The target is the flagellar basal body rod protein FlgB from Acidobacteriota.

Target sequence: MMENPNLRRLERYLDLAAARQTIVASNLANVDTPGYRTRDLDFNAELRRAETHLTSDAARPVVREVEGLTERPDGNNVSLERESMLLAQTQLQFRLGVQLLRAELRRVQLAITEGRG

Starting minibinder: SEMESRDKAEIAGLKKLYAEQKSLLAKNTSKKKSAKIKSDIANIEARIRIFKKGVDFAKDVAAQ

Here is the predicted structure of the unmutated complex.
């Protein structure tokens, strides 16, 4: 059980980054699928939403079709360049989240060690 | 893969700390110290769960 609110927020950050990675990987897997529509989530909006709704539907991010992308004659609008950049971005976001979480867990561990007495 | 190896090492260290805290709890007769040890165990369990998410993420990235 996650008692520390900072740890809960950081776990949500990781879950959002992982969810986005899965969506972007699916877009890339469908770069040649006729009619496929690129999907994404608004990472910052979902992070703000999770901070106000930590216990309910906040665990399920809103995934939407991306508007404004160039569409091929078969209806597919996946941009290889865009999705490849987003893969790198989501990996960095996840790694940042892990580093922040490691720092928070070390801070909590230091408090526990000082209390061992 | 590098990230996955680091996370696995973190999990292994946490499991060792978990076993140490479980042993300390079993030997302890103080109610106050038992409550503290149980809190430490819960923290270790949370840390293990989170680093396992890191291992799963690294596997997903490698499968791309």
């Amino acid at each position: 059980m996650m008692e520390n609110p900072n740890l809960r927020r950081l776990e949500r950050y990781l879950d959002l980054a992982a969810a986005r990675q899965t969506i972007v990987a699916s877009n890339l897997a469908n770069v040649d699928t006729p009619g496929y529509r690129t999907r994404d989530l608004d990472f910052n909006a979902e992070l703000r939403r999770a901070e106000t709704h930590l216990t309910s539907d906040a665990a399920r991010p809103v995934v939407r079709e991306v508007e404004g992308l160039t569409e091929r004659p078969d209806g597919n609008n996946v941009s290889l360049e865009r999705e490849s950049m987003l893969l790198a971005q989501t990996q960095l976001q996840f790694r940042l989240g892990v580093q922040l979480l490691r720092a928070e867990l070390r801070r909590v561990q230091l408090a526990i060690t000082e209390g061992r007495g | 893969s590098e990230m996955e190896s680091r996370d696995k090492a973190e999990i292994a260290g946490l499991k060792k700390l978990y076993a140490e805290q479980k042993s300390l709890l079993a030997k302890n007769t103080s109610k106050k110290k038992s409550a503290k040890i149980k809190s430490d165990i819960a923290n270790i369990e949370a840390r293990i769960r989170i680093f396992k998410k890191g291992v799963d993420f690294a596997k997903d990235v490698a499968a791309q």

All structures and outcomes here are computed predictions, and none has been tested by experiment.

Problem: What does the binder change E10→L/K36→G do to the predicted strength of the complex?

Solution: It weakens it, so the start remains the working design. E10, in the binder's first helix, forms a salt bridge with target R102 that leucine cannot make. K36, in its second helix, has no stable target contact, but glycine may loosen that helix. The variant cannot be placed reliably on the target, and either change could be responsible.

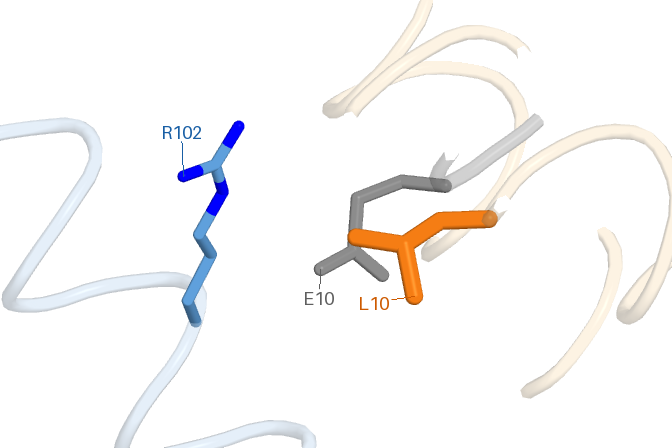
E10→L beside target R102, with the old side chain gray, the new one orange and the target blue. Throughout, dashed lines are the polar contacts of just the one model drawn; the text follows the consensus of the predictions, so the two can differ.

Problem: True or false: with K36→M/G54→P, the binder is predicted to bind less well than the working design.

Solution: True, and both changes are dropped. Binder G54 only grazes target F94, but it lies within the second helix, where proline would disrupt backbone hydrogen bonding. That is a plausible cause, though the variant's binding geometry is uncertain and the methionine may also contribute.

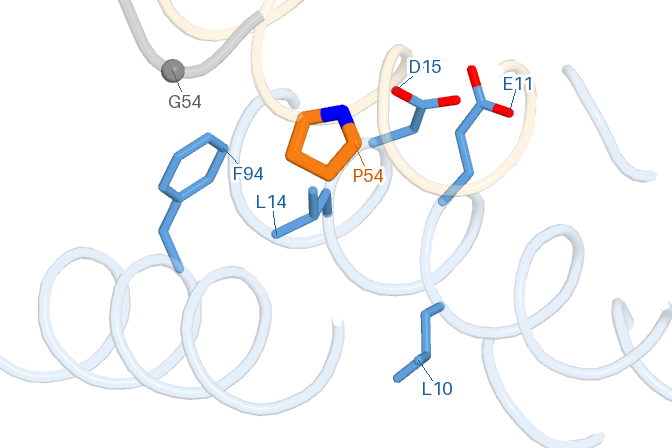
G54→P laid onto the earlier design's pose, near target E11, L14, D15 and F94.

Problem: How would D60→M change the binder's modelled engagement with the target?

Solution: It strengthens engagement, and this variant becomes the working design. The aspartate, late in the second helix, has no steady partner on the target. Methionine rests against target A18 and Q21 as the binder shifts position, suggesting that a longer, uncharged side chain reaches surface the aspartate leaves unused.

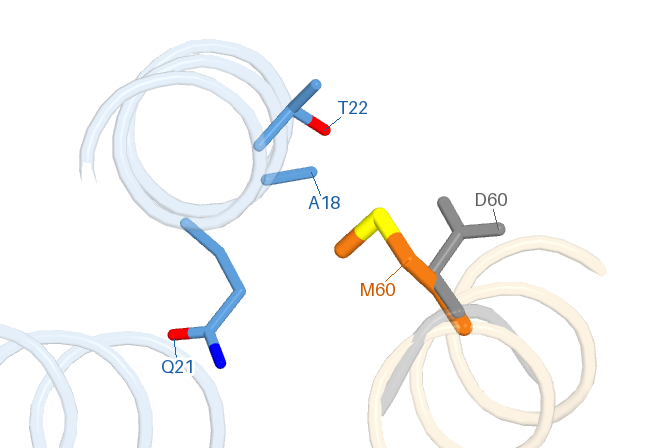
D60→M with target A18, Q21 and T22.

Problem: Is complex formation predicted to be favoured or disfavoured by L17→K/K53→L?

Solution: Strongly disfavoured, so the working design stands. Binder L17, in the first helix, lies against target I112, while K53, in the second, forms salt bridges with target E11 and D15. No dependable arrangement emerges for the variant. Putting charge at a hydrophobic contact and removing it from an acidic patch could both be costly.

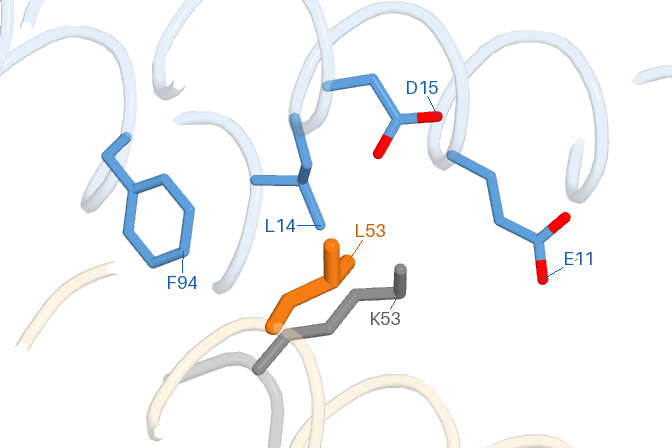
K53→L with target E11, L14, D15 and F94.

Problem: What does V61→K do to the computed strength of the complex?

Solution: It weakens it, and valine stays. Near the end of the second helix, V61 fits against target Q21 and Q91. A long, charged lysine probably suits that spot less well than a compact hydrophobic group, although its placement is too uncertain to confirm this.

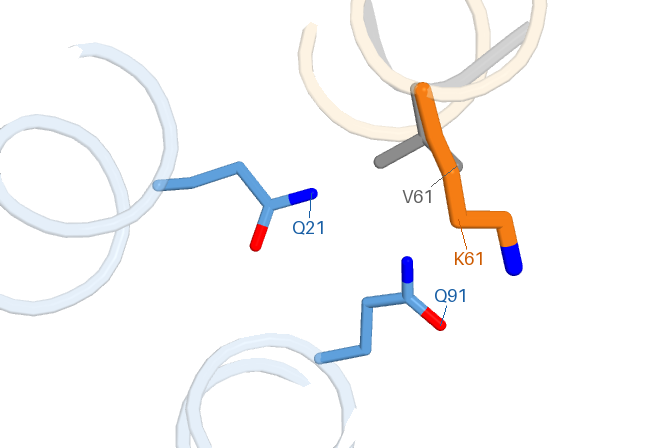
V61→K with target Q21 and Q91.

Problem: True or false: with D40→F/M60→R, the binder is no longer expected to bind as well as the working design.

Solution: False; predicted binding improves, and both second-helix changes are carried forward. D40 has no lasting contact in the working design, whereas phenylalanine meets target Q109 and T113. Nearby, binder S39 gains contact with target I112, and binder N43 touches target Q109 and hydrogen bonds to the backbone of L105. Arginine trades methionine's packing for a light touch on target A18 and T22. The contacts point toward position 40, but this pair alone cannot assign credit.

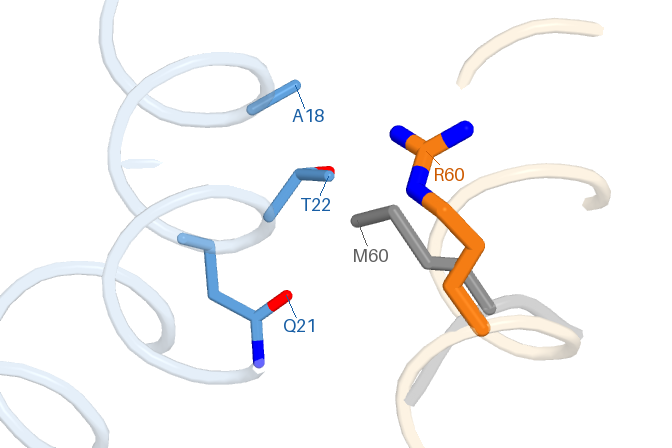
M60→R with target A18, Q21 and T22.

Problem: How would K36→D/K53→Y alter predicted engagement with the target?

Solution: It weakens engagement greatly, and neither change is kept. Binder K36 by now touches target I112, which a short aspartate may not reach. Tyrosine lacks the positive charge with which K53 pairs with target E11 and D15. The variant has no trustworthy docked structure, but both replacements of K53 accompany large setbacks, hinting that those salt bridges matter.

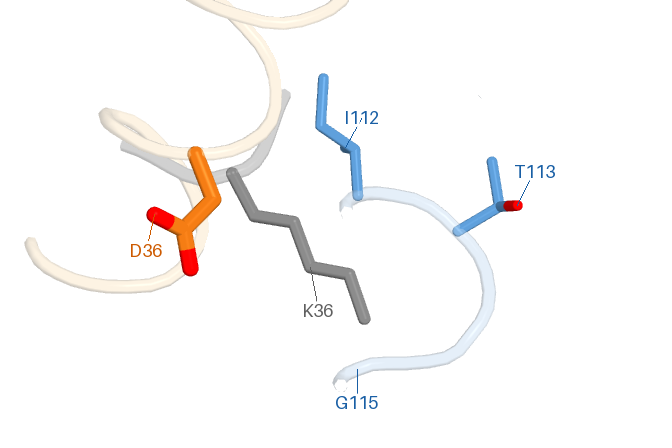
K36→D laid onto the earlier design's pose, near target I112, T113 and G115.

Problem: Does F40→D favour or disfavour formation of the modelled complex?

Solution: It disfavours it, so F40 stays. Aspartate hydrogen bonds to target Q109 but gives up the ring's packing against Q109 and T113. This lone reversal isolates a benefit of phenylalanine in this design, probably from the broader surface it covers.

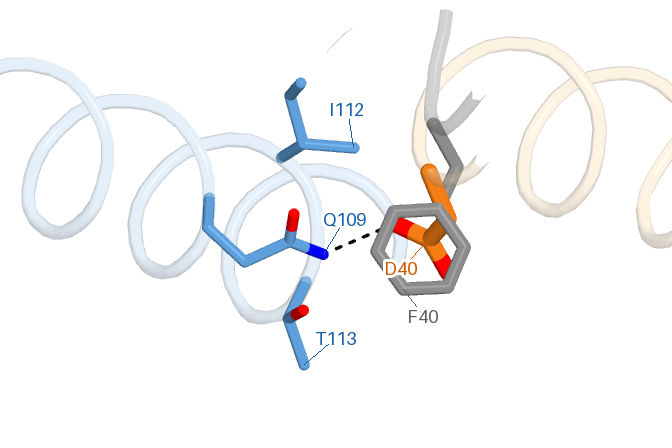
F40→D with target Q109, I112 and T113.

Problem: What does R47→L/F57→Y do to the expected strength of the complex?

Solution: It weakens it sharply, and the working design is retained. Both positions are in the second helix. R47 touches target L105 and hydrogen bonds to Q109, although it sits near the like charge of target R106. F57 nestles among target A18, Q21, Q91 and F94. The changes remove a hydrogen-bonding side chain and add a hydroxyl to a packed ring, but without a reliable structure the cause is unresolved.

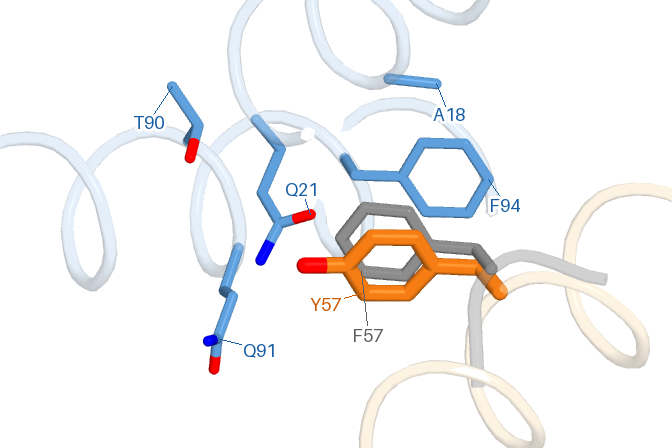
F57→Y laid onto the earlier design's pose, among target A18, Q21, Q91 and F94.

Problem: True or false: with R47→P/F57→H, predicted binding falls below that of the working design.

Solution: True, by a wide margin, and the variant is set aside. Its position on the target is unclear. Proline may kink the second helix while removing R47's contacts, and histidine offers a smaller, more polar ring to the site around target F94. Either could account for the loss.

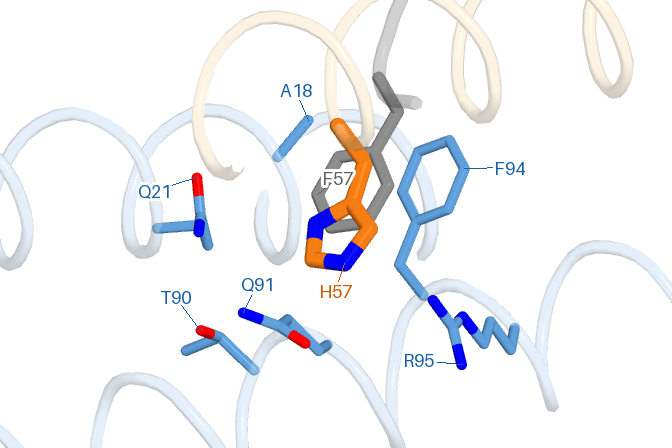
F57→H laid onto the earlier design's pose, among target A18, Q21, Q91 and F94.

Problem: How would F57→Y alone change computed engagement with the target?

Solution: It weakens engagement, so phenylalanine remains. Tyrosine keeps the ring's target neighbours and adds a hydrogen bond to target Q21. However, binder I50 loses contact with target L14, and binder V61 with target Q91. In this design, accommodating the hydroxyl seems to cost more in nearby packing than the bond repays.

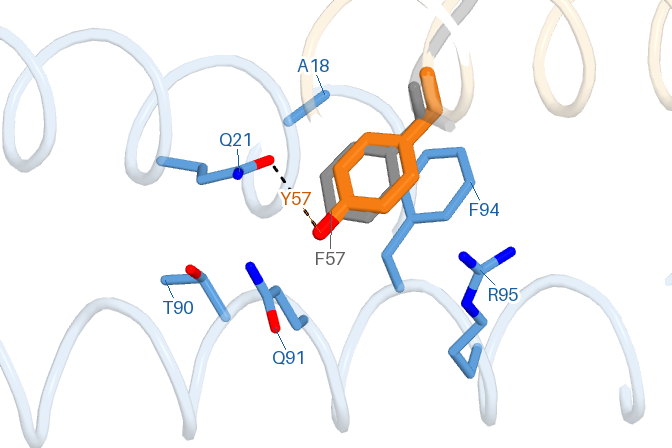
F57→Y with target A18, Q21, Q91 and F94.

Problem: Is complex formation expected to be favoured or disfavoured by D7→G/R47→L?

Solution: Strongly favoured, and this becomes the working design. The binder shifts, and L47 settles among target L7, L101, L105 and V108, a hydrophobic cluster well matched to leucine. Arginine's hydrogen bond to target Q109 goes, as does its likely repulsion from R106. Binder M3 and R6 gain contact with target R95 and R102 respectively, while binder S39, F40 and N43 give up some earlier contacts.

Position 7, in the first helix, has no steady target contact before or after. Leucine thus offers the more visible explanation, but it is never tested alone and fared poorly alongside F57→Y, so the glycine may matter too.

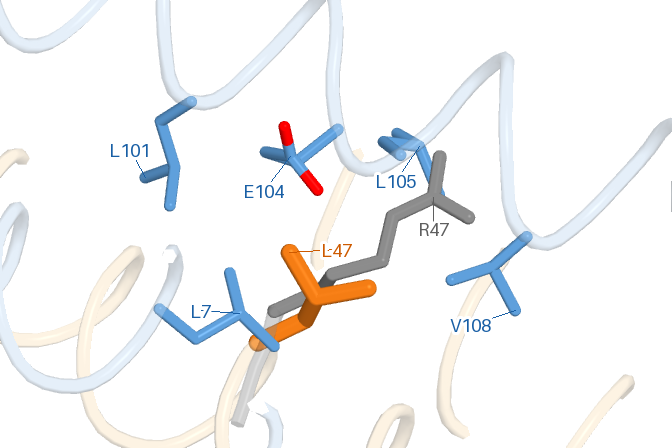
R47→L, with the old binder laid onto the new pose, among target L7, L101, L105 and V108.

Problem: What does F57→Y/R60→M do to the predicted strength of the complex?

Solution: Nothing notable, so the working design is unchanged. Tyrosine again hydrogen bonds to target Q21, and binder V61 again parts from target Q91. Methionine replaces the hydrogen bonds that R60 now makes to target Q21 and T22 with packing against Q21. Gains and losses may cancel, or this design may simply be more tolerant.

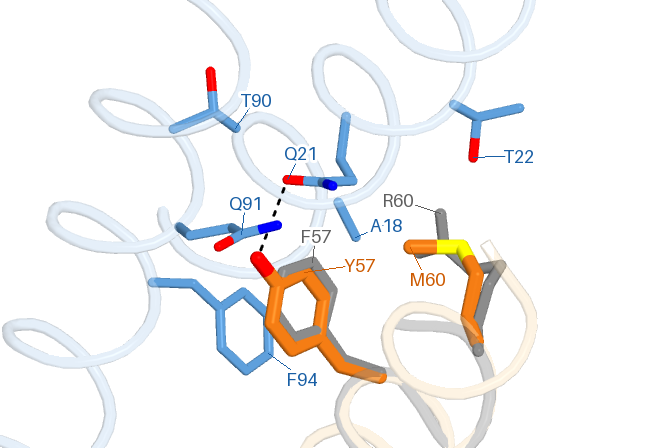
F57→Y/R60→M with target A18, Q21, T22, Q91 and F94.

Problem: True or false: with E20→L, the binder is predicted to hold the target less well than the working design does.

Solution: True, much less well, and E20 is kept. Neither side chain at this first-helix position makes steady contact with the target. Yet the binder moves, separating its own Q21 from target I112 and its N43 from target L7. The effect appears indirect, and the contacts do not explain what drives it.

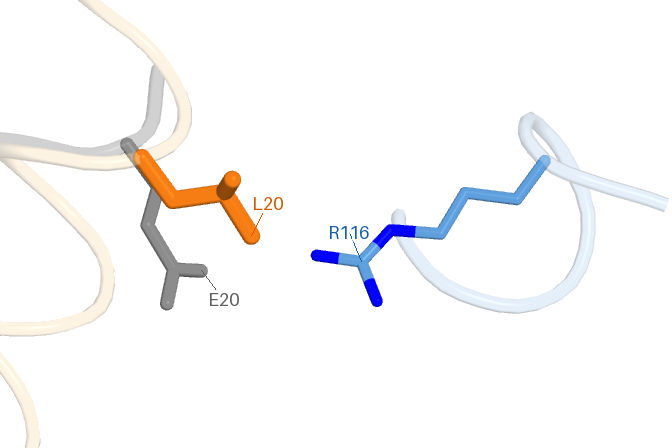
E20→L with target R116.

Problem: How would F40→Y affect the binder's modelled engagement?

Solution: It leaves engagement about the same, and F40 stays. In the current arrangement phenylalanine lies against target A111 and I112. Tyrosine preserves both contacts and adds a hydrogen bond to the backbone of A111, which perhaps only replaces one that water would supply.

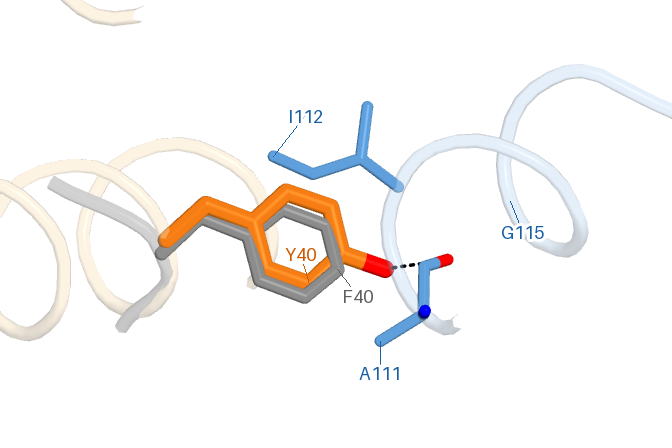
F40→Y with target A111, I112 and G115.

Problem: Is formation of the computed complex favoured or disfavoured by F40→D/F57→Y?

Solution: Neither, and the changes are not adopted. Aspartate keeps contact with target I112 but not A111. Tyrosine retains target A18, Q21 and F94, while both it and binder V61 lose target Q91. In possible compensation, binder K36 hydrogen bonds to the backbone of target A111 and binder I44 meets target I112. Each change was harmful alone in an earlier design, so their cost seems to depend on the surrounding interface.

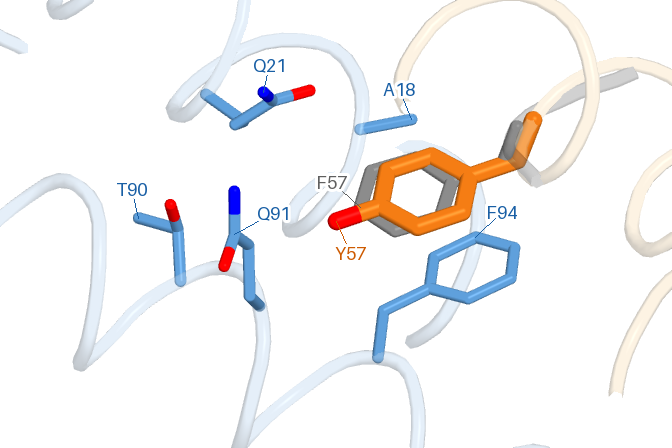
F57→Y with target A18, Q21, T90, Q91 and F94.

Problem: What does R6→Y/F57→V do to the modelled strength of the complex?

Solution: It weakens it severely, and both changes are discarded. Binder R6, in the first helix, leans on target R102 despite their like charges, and tyrosine could disturb that fit. Valine is probably too small to span target A18, Q21, Q91 and F94 as F57 does. The variant has no reliable placement, and the two effects cannot be separated.

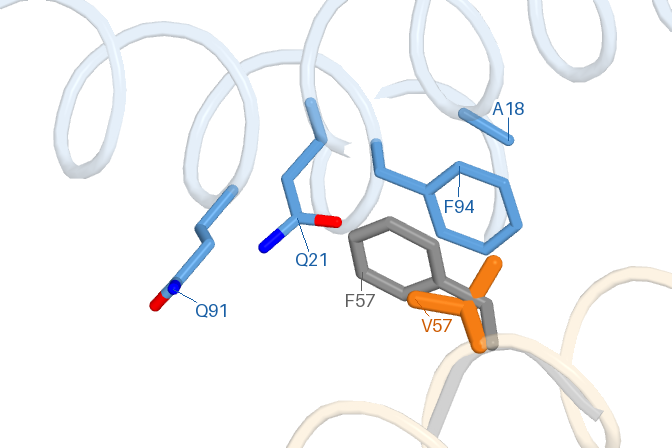
F57→V laid onto the earlier design's pose, among target A18, Q21, Q91 and F94.

The best design overall carries D7→G/D40→F/R47→L/D60→R. It is predicted to bind far better than the start, with a confidently modelled interface.

Its sequence is: SEMESRGKAEIAGLKKLYAEQKSLLAKNTSKKKSAKIKSFIANIEALIRIFKKGVDFAKRVAAQ

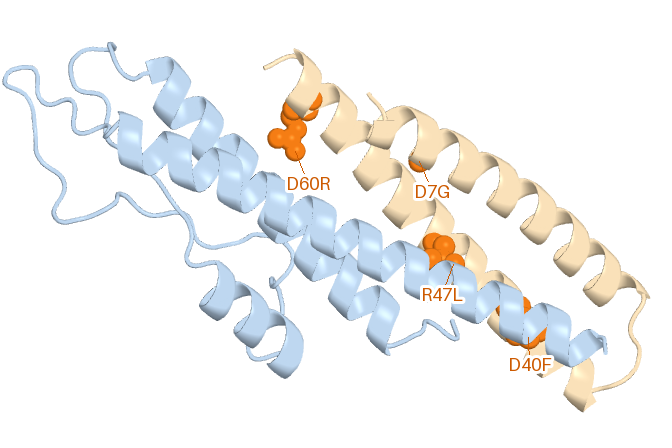
The final complex, with the target pale blue, the binder pale orange and side chains that differ from the start as orange spheres.

Against this target, the predictions favour a binder whose second helix presents a long hydrophobic face. Binder L47, I50 and F51 cover the patch around target L7, L101, L105 and V108. A large aromatic ring at binder position 57 suits the site formed by target A18, Q21, Q91 and F94, with a compact valine nearby at 61. A ring at binder position 40 covers target A111 and I112. Phenylalanine is the most dependable choice at both 40 and 57, although the best design tolerates tyrosine at either, and even aspartate at 40 alongside tyrosine at 57.

Around that face, the favoured designs pair opposite charges: binder K53 with target E11 and D15, binder R49 with target E3 and E11, and binder E10 with target R102. Binder position 60 suits a long side chain, arginine or methionine, that can reach target Q21.

The predictions argue against lysine at binder position 61 and against leucine in place of E20, even though E20 makes no steady target contact. Less directly, since these changes come in pairs, they discourage proline within the second helix, loss of the salt bridges at 10 and 53, charge at 17, and smaller side chains at 57.